The target was ribonuclease VapC from Enterobacterales.

Target sequence: MKKTWMLDTNICSFIMREQPEAVLTRLEQAVLRGHRIVISAITWSEISLAAQAAAPATQQLAEAFAARLDAILPWDRLAVDAATEIKVALRMAGHAIAAGAVLVTNNTREFERVPGLMLEDWVK

Starting binder: HSDEERREARKRFVLPVLEVLIEEASRPGVRVSDAEFRRLLAWADGLPEADAREARRRIRRAYRRSQ

In silico complex, binder last:
């Protein structure tokens, strides 16, 4: 399967304005290998909102950039469900840390990478 | 990959953005600073030869008009 690279808002801004050589070199490599270059609809929303508050040329830059992407991926049910699960999990982890508590869960894979979080699985 | 192939891949994300900047720089009443002029030329130099020549021509025309 060919790789898909999802660019975040900051990387998109670099491509549209500063075009640092490191970013352009990685874009070249991805294009030459036939990889897909996409953004989330959320990223497009952020770019569009910022461009709306700026000069007309900024809006034109955003459109010219977006026209070269392989896709703007929709904020669909699958994306929403995945994001919701992550957000709920992180909220509970943050509360446990703030309380100085051990988070008790039987799904430690969701939380094992959270720095400062103490975990226990009581189900085994 | 050859230099020509790399420049063609770079063109995908550089040329559309550069064309917008050149069009903006070409509008009546718009001043093109020395720094912007050099920046636009540097971006153009990363493109395939034919595209770079055309872009540099347009950039130089916009700069001269704006002085």

Every structure and binding outcome described here was predicted by computer, and none was measured.

The first variant combined H1E, R12M and V20A, and its predicted affinity fell far below that of the starting design. Originally, the binder's H1 lay against target L32, V20 met target Q60 and L61, and R12 formed a salt bridge with target D70 and backbone hydrogen bonds with target R68. The variant could not be placed reliably on the target. Methionine cannot form a salt bridge and alanine covers less surface than valine, but no single swap could be blamed.

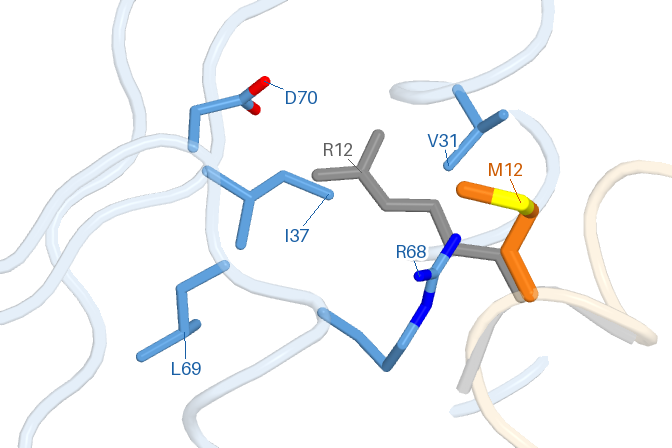
R12M laid onto the earlier design's pose, with the old side chain in gray, the new one in orange, and target residues including V31, R68 and D70 in blue. The close-ups each come from a single predicted structure, whose polar contacts are dashed; the description keeps to bonds found in a majority of the models.

V17L, in the binder's first helix, raised predicted affinity. Valine had touched target M16 and L61, and leucine kept both while also reaching I15 and F65. Its extra carbon probably let it fill this hydrophobic patch more completely. Nearby, the binder's F13 gained target L69 and R12 gained target V31, although V14 lost target Q19 and P16 lost target A64. This variant became the current lead.

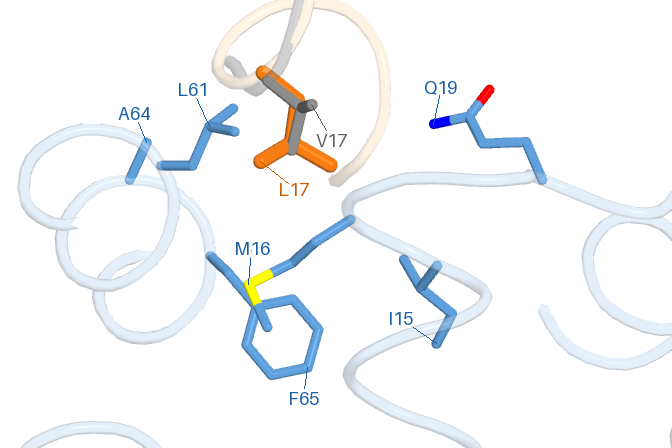
V17L among target I15, M16, L61 and F65.

With F13D, predicted affinity dropped steeply. In the current lead, the binder's phenylalanine sat among target L27, I37, F65, R68 and L69, whereas the aspartate variant had no dependable binding position. A short, charged side chain is costly to strip of water, and it was probably a poor substitute for an aromatic ring in this mostly oily pocket.

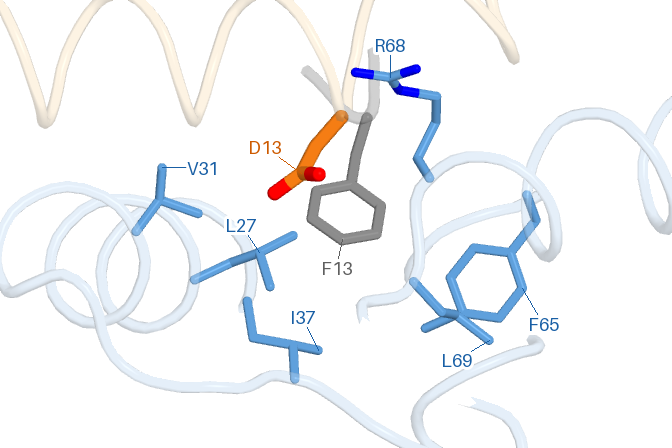
F13D laid onto the earlier design's pose, beside target L27, I37, F65 and L69.

V14L lowered predicted affinity and was set aside. The binder's valine had rested on target L24, and leucine kept that contact and added E18. On the binder's second helix, W43 also picked up target E18 while losing Q19. These changes offered no clear reason for the decline, but they showed that reaching more of the target did not guarantee a gain.

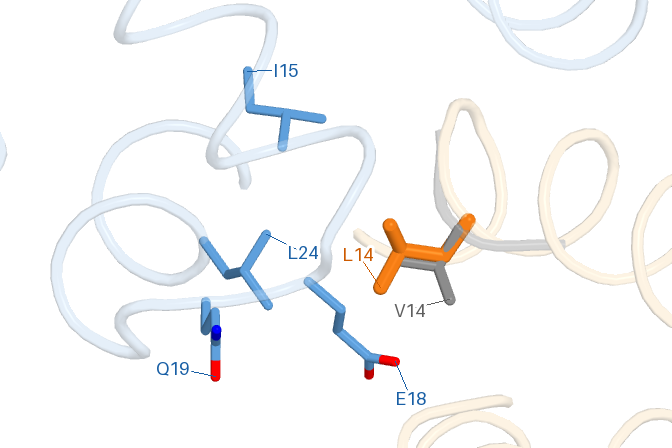
V14L near target E18, Q19 and L24.

L17K sent predicted affinity sharply down. The binder's leucine had been nestled against target I15, M16, L61 and F65, and with lysine no convincing complex emerged. Lysine has a long hydrocarbon stem, but its charged tip probably found nothing to pair with in that nonpolar patch.

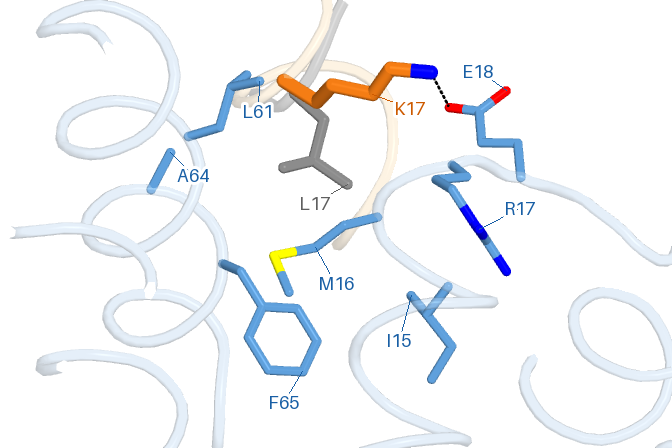
L17K with target I15, M16, L61 and F65.

Next came R10K, and predicted affinity fell a long way. From the binder's first helix, arginine had formed salt bridges with target E21 and E28 while lying against L24. Lysine only grazed target E28. Positive charge alone was evidently not enough here, and arginine's greater reach and broad, forked tip may be what allowed it to engage both glutamates.

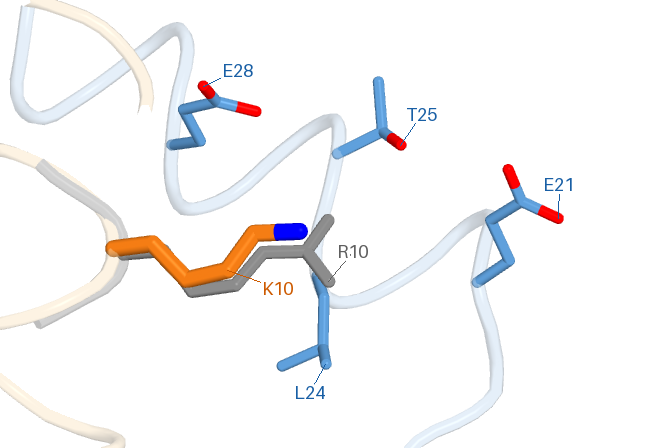
R10K facing target E21, L24, T25 and E28.

A variant carrying H1S, R6L and R10M also showed a large fall in predicted affinity. In the current lead, the binder's H1 touched target L32, R6 brushed target E28 and L32, and R10 bridged to target E21 and E28. The variant's placement was too uncertain to read new contacts from. Losing the R10 salt bridges was a plausible cause, given the lysine result, though the other swaps may have contributed.

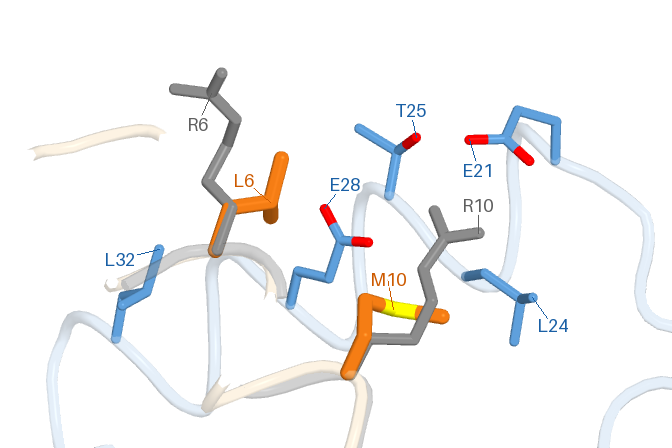
R10M and R6L laid onto the earlier design's pose, near target E21, E28 and L32.

Predicted affinity fell heavily with A9F. The binder's small alanine had fitted against target E28, V31 and L32, while phenylalanine met L27, E28 and V31. Around it, the binder's H1 lost target L32, and R10 lost both its packing and its salt bridge with target E28. The ring seemed too bulky for a spot where the helix ran close to the target, and probably cost its neighbors their contacts.

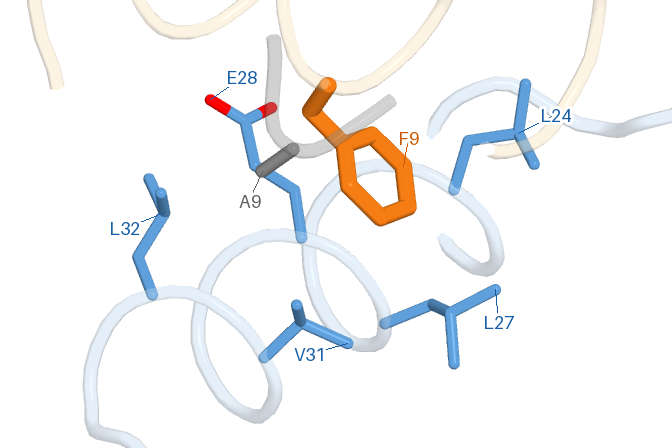
A9F beside target L27, E28, V31 and L32.

V20P brought a steep drop in predicted affinity. The binder's valine had contacted target Q60 and L61, and proline kept only Q60. Farther back along the helix, R12 slipped off target V31 and F13 off target L69. Proline lacks the backbone NH that a helix uses for hydrogen bonding, so it may have distorted the segment carrying most of the interface.

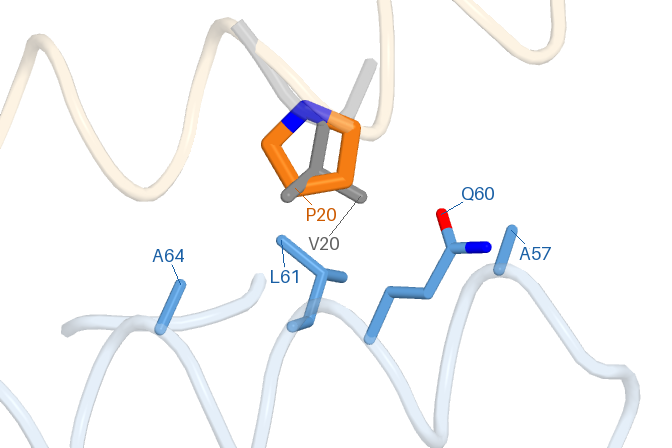
V20P next to target A57, Q60, L61 and A64.

L17E left predicted affinity far below that of the current lead. The glutamate still lay against target M16, L61 and F65, and even made a hydrogen bond to the backbone of F65, but it no longer reached I15. The binder also lost its R12 contact with target V31 and its F13 contact with target L69. The new hydrogen bonding probably could not repay the cost of burying a charge among hydrophobic residues.

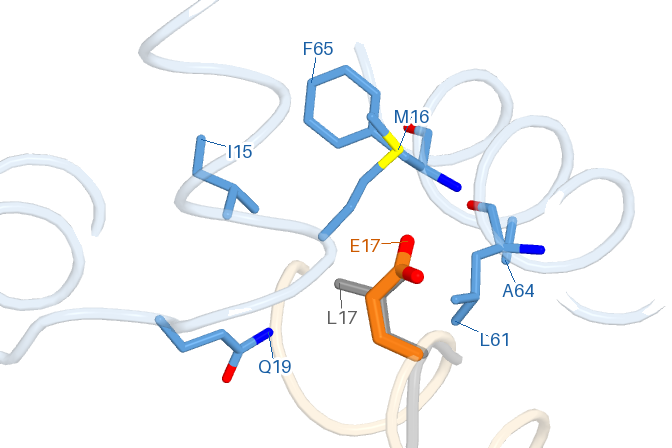
L17E among target I15, M16, L61 and F65.

When F13N, E24D and R39K were made together, predicted affinity plunged. Beforehand, the binder's F13 had filled its hydrophobic pocket, E24 had touched target A57, and R39 had hydrogen bonded to the backbone of target R17. Afterward there was no trustworthy bound arrangement. Putting a small polar residue at position 13 echoed F13D and made that swap the likeliest suspect, although it was not tested alone.

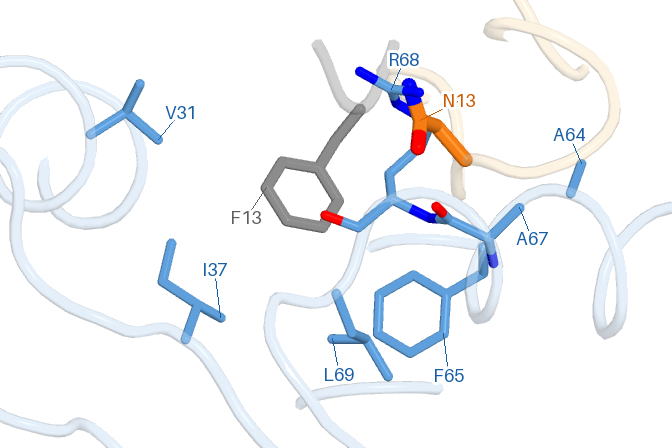
F13N laid onto the earlier design's pose, with target I37, F65, R68 and L69.

The combination of R10Y, V14L and P16W cut predicted affinity severely. In the current lead, the binder's R10 paired with target E21 and E28, V14 met target L24, and P16 leaned on target R68. The prediction did not settle on how the variant would sit. Tyrosine could not replace the salt bridges, and tryptophan may have crowded the interface, but the effects could not be separated.

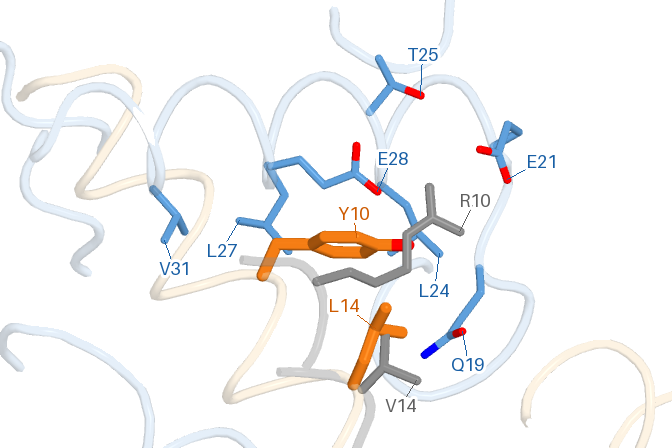
R10Y and V14L laid onto the earlier design's pose, near target Q19, E21, L24 and E28.

With H1Y, R6K and G46S, predicted affinity rose. At the binder's N-terminus, tyrosine lay on target L32 as histidine had, and K6 settled against target E28, which arginine had only brushed. In the second helix, S46 lightly touched target L24, where glycine had made no lasting contact. The binder's R10 also gained a hydrogen bond to target T25, while V14 loosened from target L24. A better fit along this target helix may explain the gain, though no one swap could take the credit. All three were carried forward in the current lead.

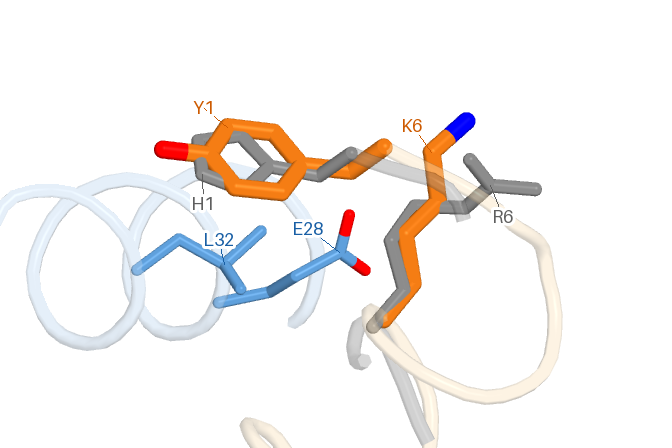
R6K and H1Y beside target E28 and L32.

V14L was then made on this background, and predicted affinity went up. The binder's valine had been only skimming target Q19 and L24, whereas leucine made steady contact with E18 and L24. The binder's W43 gained target E18 and lost M16, and R39 lost its hydrogen bond to target R17. Leucine had reached the same partners when it lowered predicted affinity earlier, but at that point valine already held target L24. Here it restored a weakened contact, which may be why the result differed. The variant became the current lead.

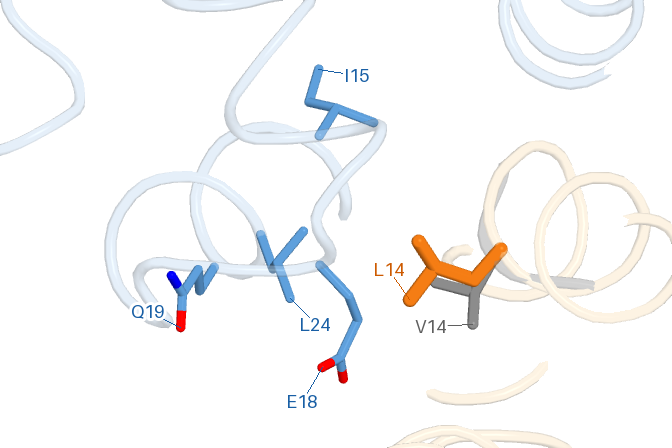
V14L with target I15, E18, Q19 and L24.

E5Q, L17M and R39L together produced a large drop in predicted affinity. The binder's position 5 remained in glancing contact with target L32, and position 39 gave up its faint touch on target R17. M17 kept all of leucine's partners and added target A64. Elsewhere, the binder's S46 gained a hydrogen bond to target E18 and L14 lost target L24. That loss or methionine's flexibility might have mattered, but the contacts did not readily account for so big a fall.

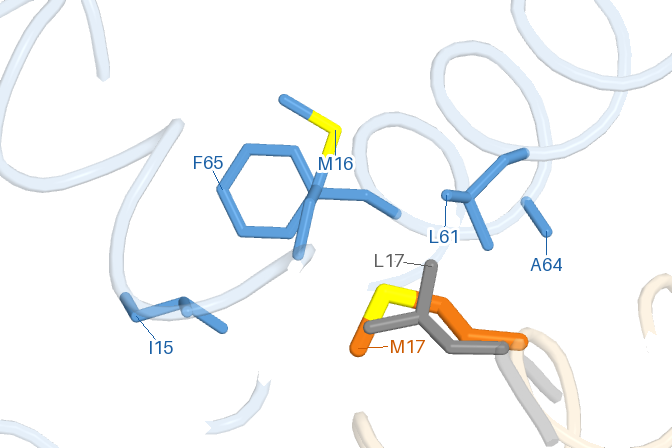
L17M among target I15, M16, L61, A64 and F65.

After the charge reversal R12E, predicted affinity fell sharply. The binder's arginine had lain against target V31 and R68, exchanged backbone hydrogen bonds with R68 and formed a salt bridge with D70. Glutamate kept some backbone bonding and made a new salt bridge with target R68, but lost V31 and D70. The binder's L14 also lost target E18, and W43 lost target R17 and E18. The new charge pair apparently could not replace arginine's wider network.

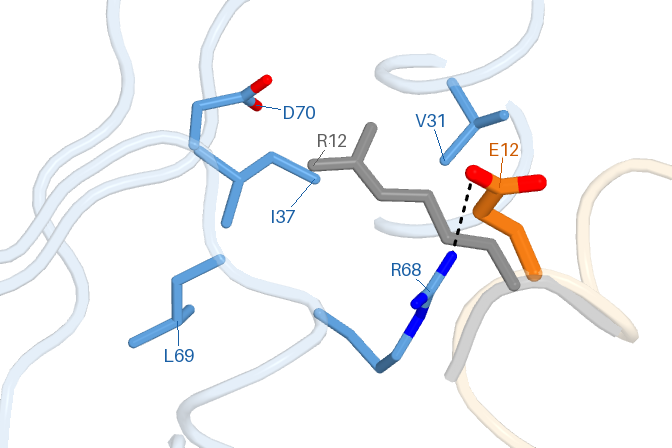
R12E near target V31, R68 and D70.

L17S lowered predicted affinity by a wide margin. Where the binder's leucine had pressed against target I15, M16, L61 and F65, serine made only fleeting contact with L61, A64 and F65. Being small and polar, it probably left the hydrophobic patch underfilled, so avoiding a charge there was not sufficient.

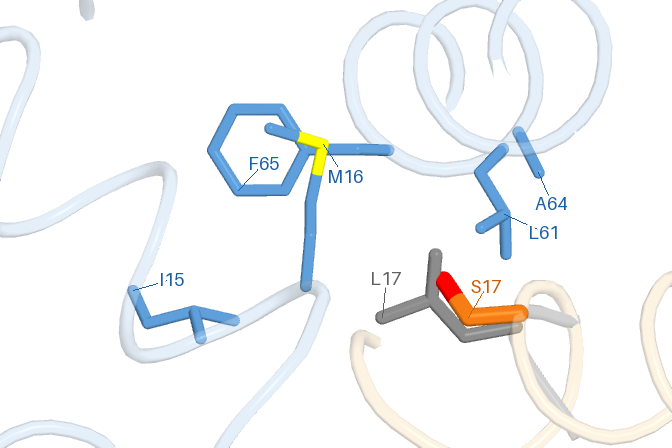
L17S with target I15, M16, L61, A64 and F65.

The best design overall carried H1Y, R6K, V14L, V17L and G46S. Its predicted affinity was far above that of the starting binder, and its interface was modelled with confidence.

Final binder: YSDEEKREARKRFLLPLLEVLIEEASRPGVRVSDAEFRRLLAWADSLPEADAREARRRIRRAYRRSQ

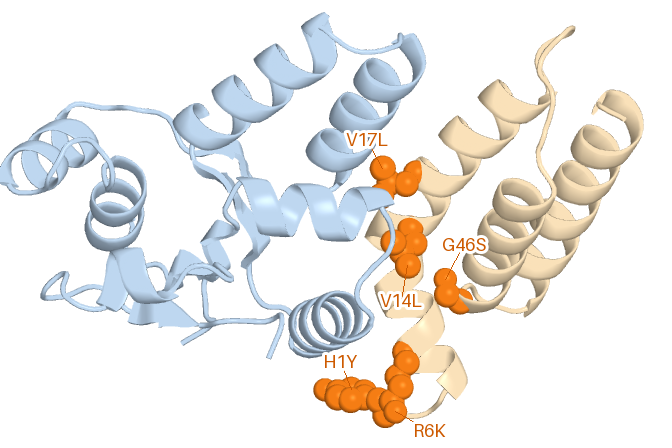
The whole final complex, with the target in pale blue, the binder in pale orange, and the side chains that differ from the start as orange spheres.

Against this VapC, the predictions favored a binder helix with a hydrophobic center and arginines beside it. At binder position 13 they favored phenylalanine, set among target L27, I37, F65 and L69. At position 17 they favored leucine, which covered target I15, M16, L61 and F65 and did better than valine, serine, lysine or glutamate. Arginine was preferred at binder position 10, where it spanned target E21 and E28 as lysine did not, and at position 12, where it engaged target D70 and the backbone of R68.

Around that core, the predictions favored a small residue such as alanine at binder position 9 and a nonpolar one such as valine at position 20. Leucine at position 14 helped only once the binder's Y1, K6 and S46 were present, so a rejected swap can be worth revisiting after its surroundings change. The changes to avoid were charged or small polar residues at binder positions 13 and 17, loss of the arginine at 10 or 12, a bulky ring at 9, and proline at 20.